The target is the UbiC transcription regulator-associated domain-containing protein from Bacillota.

Target sequence: MIPQITKATAEELGLTPGCEVIFHYTVIGTGEEKLRKIRKRRKGTVTDLYAHLFRITWTGAKWKECFAYSMLQRREGSWIEIKGVR

Starting minibinder: GNNYPGFISGDREKAVRTVRFLAGPVDSAEELQAVFDVTLESWIALRKRARSARERRSVRRYRRLAERLERRLRAKGVDNPALRRFARLRQ

Folding the sequences together gives this model.
């Protein structure tokens, strides 16, 4: 059972429009049968907080992506780290 | 485990399923539009790059999700350039 992070909790953790986030994710790099996991990071800036999800724009990109607030929970898979406002 | 939401790169089949999950509890026009916008851009990007059967399945799933979001937005009376762009491209 995964704990739910509400909008209010996300705001308490520092998620606000304009703050920087890091998306942590894994890609599978393989040229053969054996799978190799490569951890990747991508920076973004929060643009909007909605009731059930938030939206970011990727650093250096023109498009945006939406995430559930539960993505803020650190985990082995994909998750969003809050870096704060500069 | 590395099948992150395609929202991040626009390349991953799993993004369609994640967007469907997010859109399920979402009912406001504002939130539906936010999800539609990212879904549309992901679909456009993926359709240009898809080569494998898995990738082509992802393109179809993104299209179908965008169609569902389009219907929900239009049912709420929304009409805007993004919706019209999708309508032109999906023909």
């Amino acid at each position: 059972m995964i704990p739910q992070i509400t909008k209010a909790t996300a705001e308490e953790l520092g998620l606000t429009p304009g703050c920087e986030v890091i998306f942590h994710y894994t890609v599978i790099g393989t040229g053969e049968e054996k799978l190799r996991k490569i951890r990747k990071r991508r920076k973004g800036t929060v643009t909007d907080l909605y009731a059930h999800l938030f939206r970011i724009t990727w650093t250096g990109a023109k498009w945006k992506e939406c995430f559930a607030y539960s993505m803020l929970q650190r985990r082995e898979g994909s998750w969003i780290e809050i870096k704060g406002v500069r | 485990g590395n099948n992150y939401p395609g929202f991040i790169s626009g390349d991953r089949e799993k993004a369609v399923r994640t967007v469907r999950f997010l859109a399920g509890p979402v009912d406001s026009a504002e939130e539906l539009q936010a999800v539609f916008d990212v879904t549309l851009e992901s679909w456009i990007a993926l359709r240009k790059r898809a080569r494998s059967a898995r990738e082509r399945r992802s393109v179809r799933r993104y299209r179908r999700l965008a169609e569902r979001l389009e219907r929900r937005l239009r049912a709420k009376g929304v009409d805007n350039p993004a919706l019209r762009r999708f309508a032109r491209l999906r023909q």

Every structure and outcome here was computed, so the verdicts reflect predictions rather than measured affinities.

## Round 1: Tryptophan at 31

Changing the binder's E to W at position 31 was predicted to be strongly deleterious. This helix 2 glutamate had rested against target Y50 and A51, hydrogen bonding to the backbone of A51 and H52 and to the H52 side chain. Bulky tryptophan cannot accept hydrogen bonds as a carboxylate does, which may explain why the variant had no reliable pose. The starting design remained the reference, the best so far and the basis for the next variant.

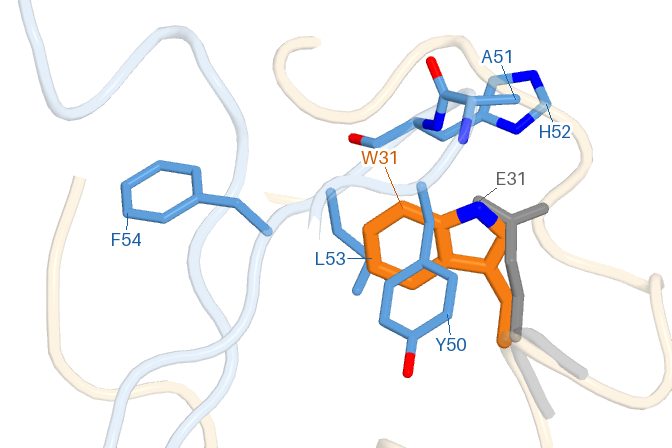
E to W at position 31, overlaid on the reference pose near Y50, A51 and H52, with the old side chain gray, the new orange and target residues blue. Only one of the repeated predictions is pictured each time, with dashes for its possible hydrogen bonds; only those that persist from model to model count as bonds in the text.

## Round 2: Positions 8 and 30

Together, I to R at position 8 and E to Y at position 30 were expected to reduce affinity sharply. The binder's I8 had lain against target F23 and W58, and its E30 against Y50. The variant could not be placed confidently. A charge beside those aromatic rings might be costly, as might extra bulk beside Y50, but neither change was tested alone.

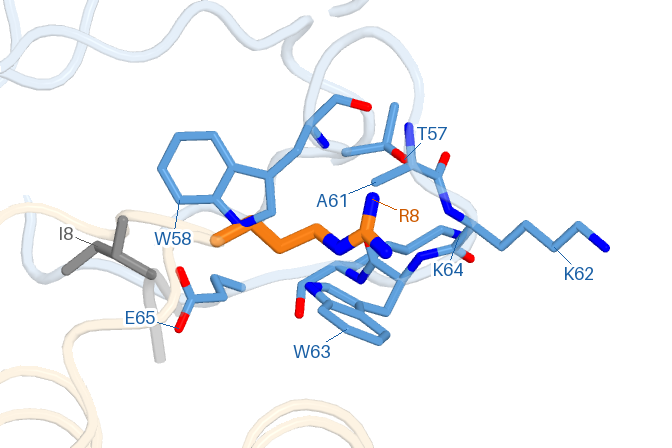
I to R at position 8, overlaid on the reference pose near target W58, W63 and E65.

## Round 3: Positions 31 and 38

Combining E to W at position 31 with V to I at position 38 was predicted to be highly deleterious. The binder's V38 had contacted target K64, E65 and C66, but now no convincing pose emerged. Tryptophan alone had already done that, so the isoleucine's effect remained unknown.

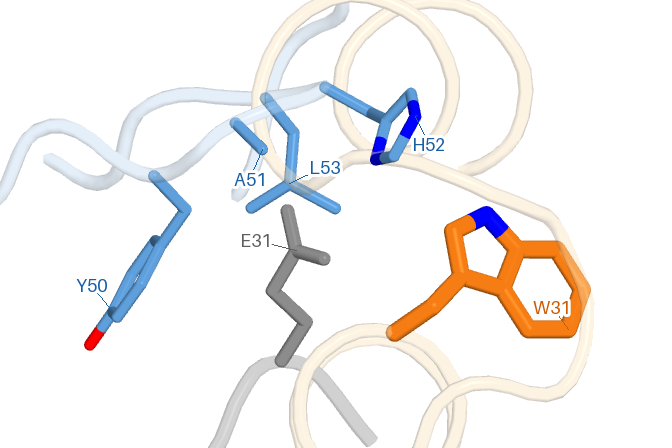
E to W at position 31, superimposed on the reference pose beside target Y50 through L53.

## Round 4: Leucine at 25

The change of P to L at position 25 was expected to enhance affinity. Proline, in helix 1, had only grazed target H52, whereas leucine settled against it. The pose shifted too: binder L22 gained target L53 and binder P5 gained W58 and E65, while binder V38 lost K64. Leucine's longer reach plausibly helped, though removing proline's backbone constraint could also have mattered. This variant became the reference.

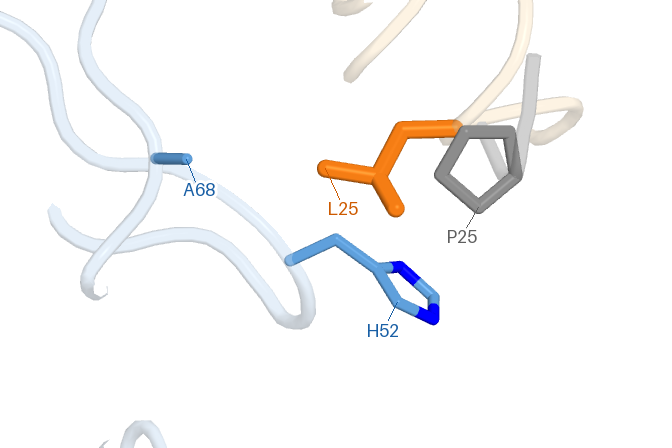
P to L at position 25, with target H52 and A68.

## Round 5: Arginine at 34

A strongly deleterious effect was predicted for A to R at position 34. The small helix 2 alanine had sat against target Y50, and its replacement left no dependable pose. A long, charged side chain probably could not fit where the helix ran so close to the target.

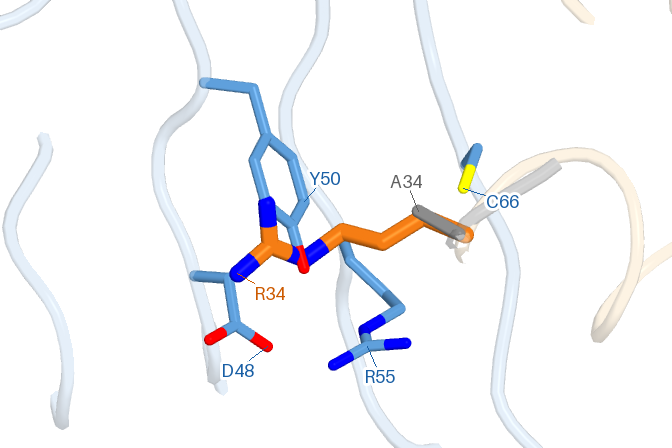
A to R at position 34, overlaid on the reference pose near target D48, Y50, R55 and C66.

## Round 6: Positions 5 and 35

Pairing P to R at position 5 with V to L at position 35 was predicted to be neutral. Leucine made fuller contact with target L53 and C66 than valine had, but arginine gave up proline's contacts with W58, E65 and F67. As the pose moved, binder V38 regained target K64 and binder I8 left Y25 and R42. Gains and losses may have cancelled, and the reference stood.

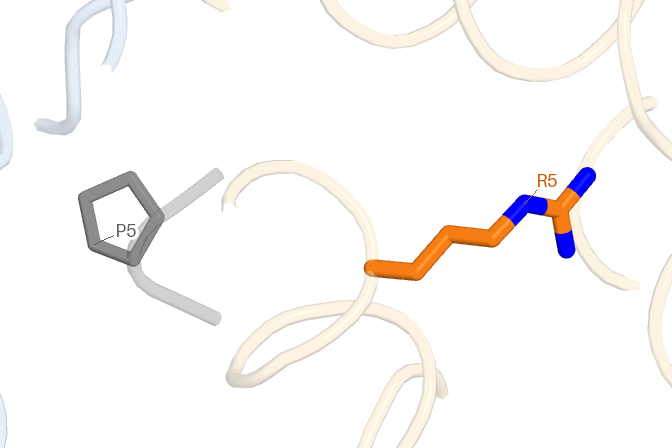
P to R at position 5, with the old binder overlaid on the new pose.

## Round 7: Isoleucine at 31

Changing E to I at position 31 was expected to reduce affinity greatly. No trustworthy pose was found. Although much smaller than tryptophan, isoleucine likewise lacks glutamate's means of hydrogen bonding to target A51 and H52, suggesting that polarity mattered here beyond size.

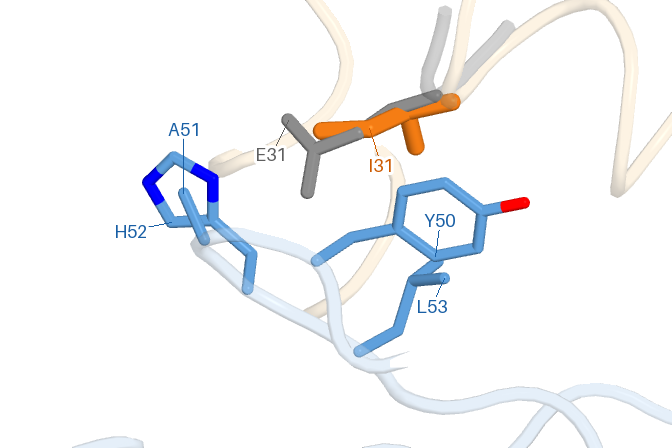
E to I at position 31, overlaid on the reference pose beside target Y50 through L53.

## Round 8: Positions 4 and 31

For Y to F at position 4 plus E to M at position 31, the prediction was severely deleterious. The binder's Y4 had contacted target W63 in the reference, but this variant could not be reliably positioned. Losing glutamate's hydrogen bonds seemed the likelier cause, although removing the tyrosine hydroxyl may have contributed.

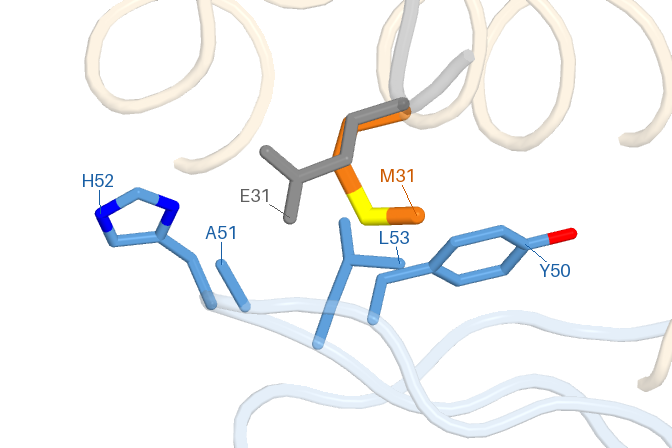
E to M at position 31, laid over the reference pose near target Y50 through L53.

## Round 9: Positions 9 and 34

Making both S to F at position 9 and A to V at position 34 was predicted to be neutral. Serine had brushed target Y25, T26 and V27, while phenylalanine met F23 and F67. Valine kept alanine's contact with Y50 and added L53 and C66. Binder P5 lost target W58, but the contacts did not clearly explain why the extra packing brought no benefit. Neither change was kept.

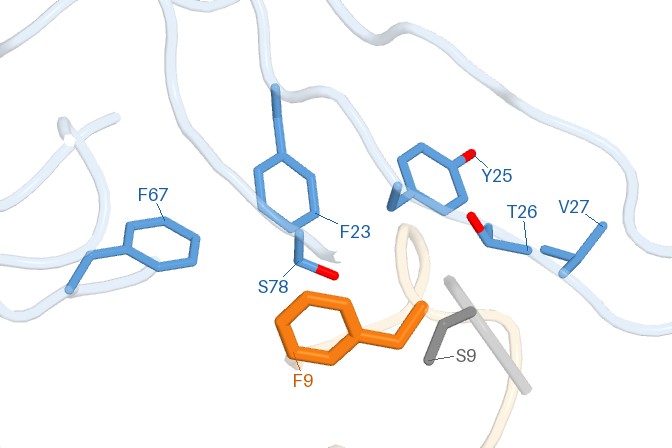
S to F at position 9, with target F23, Y25 and F67.

## Round 10: Positions 8 and 18

The combination of I to A at position 8 and T to Y at position 18 was predicted to be beneficial. Threonine, in helix 1, had made no lasting contact, but tyrosine reached target F67 and M71 and hydrogen bonded to the A68 backbone. Position 8 traded target Y25 and R42 for F23, and binder P5 lost its packing against W58 and E65. Tyrosine's ring and hydroxyl offered a plausible explanation, though the two changes were never separated. Both entered the new reference.

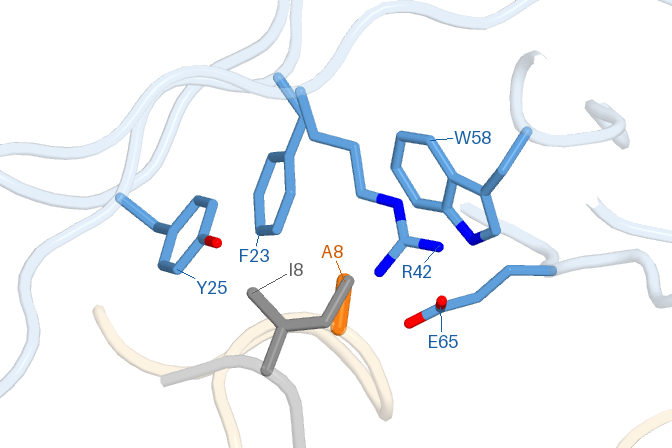
I to A at position 8, with target F23, Y25 and R42.

## Round 11: Phenylalanine at 5

Affinity was expected to hold steady with P to F at position 5. By now this loop proline only skimmed target F23, E65 and S78, so there was apparently little to lose. Phenylalanine found no consistent partner and was not retained.

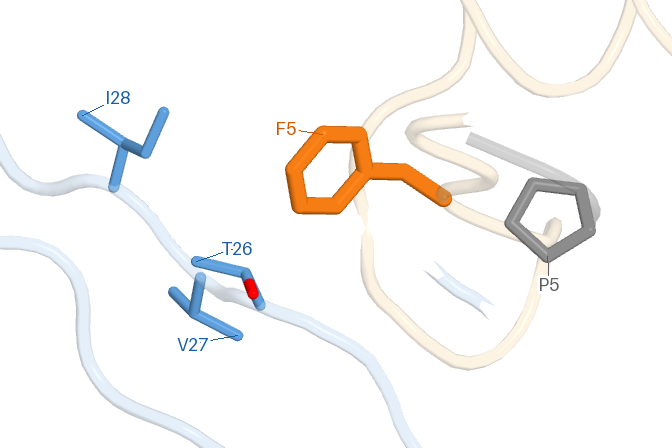
P to F at position 5 near target T26, V27 and I28, with the old binder overlaid on the new pose.

## Round 12: Proline at 2

The prediction for N to P at position 2 was neutral. A glancing contact with target S78 gave way to one with R75, and binder N3 gained a hydrogen bond to the S78 backbone. Such a bond may be worth little so near a chain end. The reference stayed.

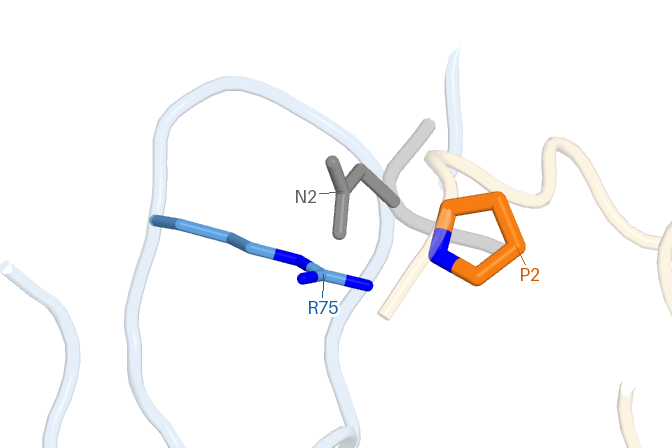
N to P at position 2, beside target R75.

## Round 13: Positions 4 and 5

Together, Y to W at position 4 and P to N at position 5 were expected to leave affinity about the same. Both old residues had made only faint contacts, whereas tryptophan leaned on target E65 and asparagine on F23. Ordering a loose loop may have cost what these contacts gained. Neither change was carried forward.

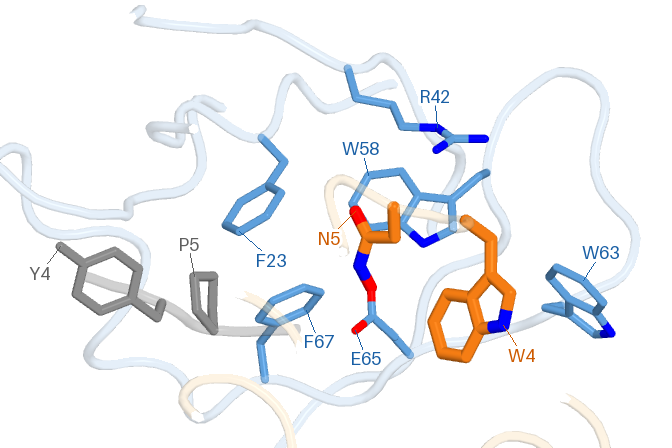
Y to W at position 4 and P to N at position 5 near target F23, W58 and E65, with the old binder overlaid on the new pose.

## Round 14: Positions 2 and 8

A neutral result was predicted for N to P at position 2 with A to S at position 8. Proline exchanged asparagine's light touch on target S78 for packing against W63, while serine lost alanine's contact with F23. The trade may have been even, and the reference was unchanged.

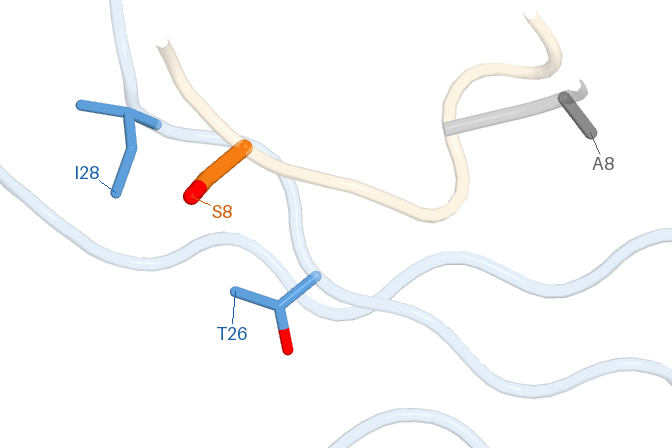
A to S at position 8 near target T26 and I28, with the old binder overlaid on the new pose.

## Round 15: Tryptophan at 2

Changing N to W at position 2 was predicted to be neutral. Asparagine had scarcely reached target S78, and tryptophan made no stable contact, suggesting that no pocket awaited its ring. It was not kept.

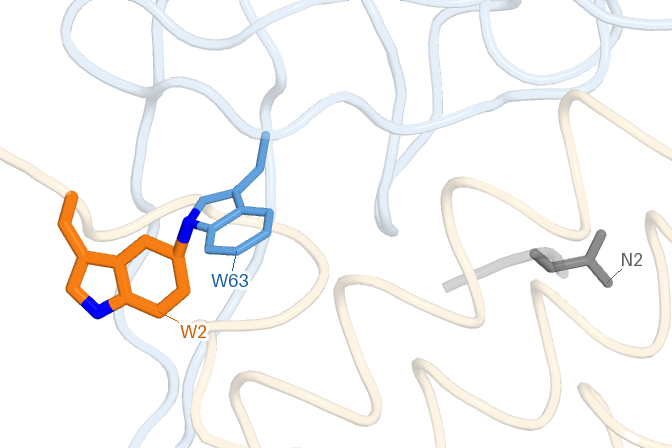
N to W at position 2 near target W63, with the old binder overlaid on the new pose.

## Round 16: Aspartate at 31

The change of E to D at position 31 was expected to reduce affinity. Aspartate preserved the hydrogen bonds to the backbone of target A51 and H52, but lost the bond to the H52 side chain and the packing against Y50, A51 and H52. Keeping the carboxylate probably made this loss milder than the others at this position, while being one carbon shorter limited its reach.

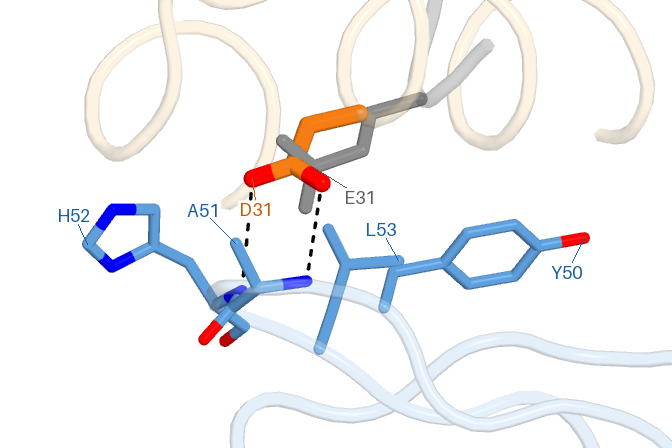
E to D at position 31, with target Y50 through L53.

## Round 17: Isoleucine at 69

No appreciable shift in affinity was expected from L to I at position 69. Neither side chain engaged the target consistently from helix 3, and the reference kept its leucine.

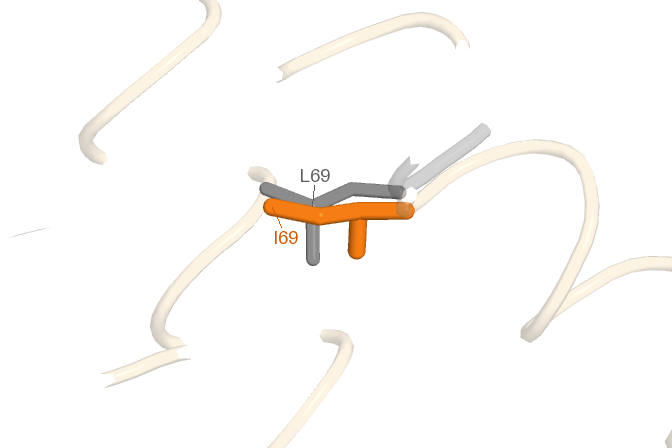
L to I at position 69 of the binder.

## What the predictions favored

The best design came from round 10 and carried I to A at position 8, T to Y at position 18 and P to L at position 25. Its interface was confidently modelled, and together these changes were expected to enhance affinity greatly over the start.

Final sequence: GNNYPGFASGDREKAVRYVRFLAGLVDSAEELQAVFDVTLESWIALRKRARSARERRSVRRYRRLAERLERRLRAKGVDNPALRRFARLRQ

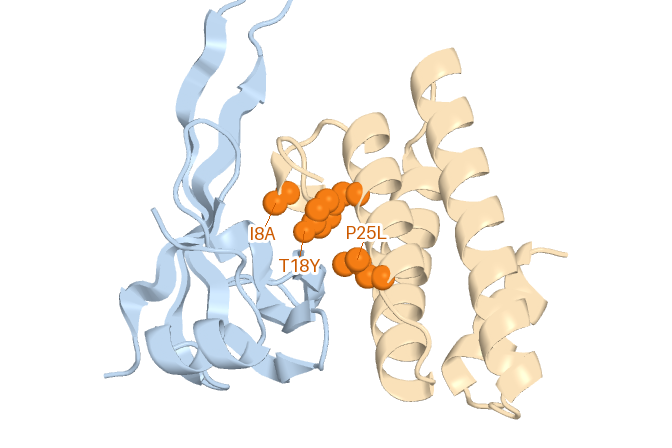
The final complex, with the target pale blue, the binder pale orange and side chains that differ from the start as orange spheres.

Above all, the predictions favored glutamate at binder position 31, hydrogen bonding to the target's A51 and H52 loop. Nearby, binder E30 and A34 lay against Y50, and V38 against E65. Position 34 suited a compact side chain, with valine tolerated in a paired change.

Around helix 1, the favored design offered hydrophobic side chains: L22 against target L53, C66, F67 and A68, and V26 against H52 and L53. Leucine was preferred to proline at 25, although it was not among the final design's main contacts. Tyrosine at 18, meeting target F67, M71 and the A68 backbone, was favored jointly with alanine at 8, against F23.

The predictions argued against hydrophobic or shorter residues at 31, arginine at 34, and arginine at 8 paired with tyrosine at 30. They gave little reason to chase extra contacts from binder positions 2, 4 and 5.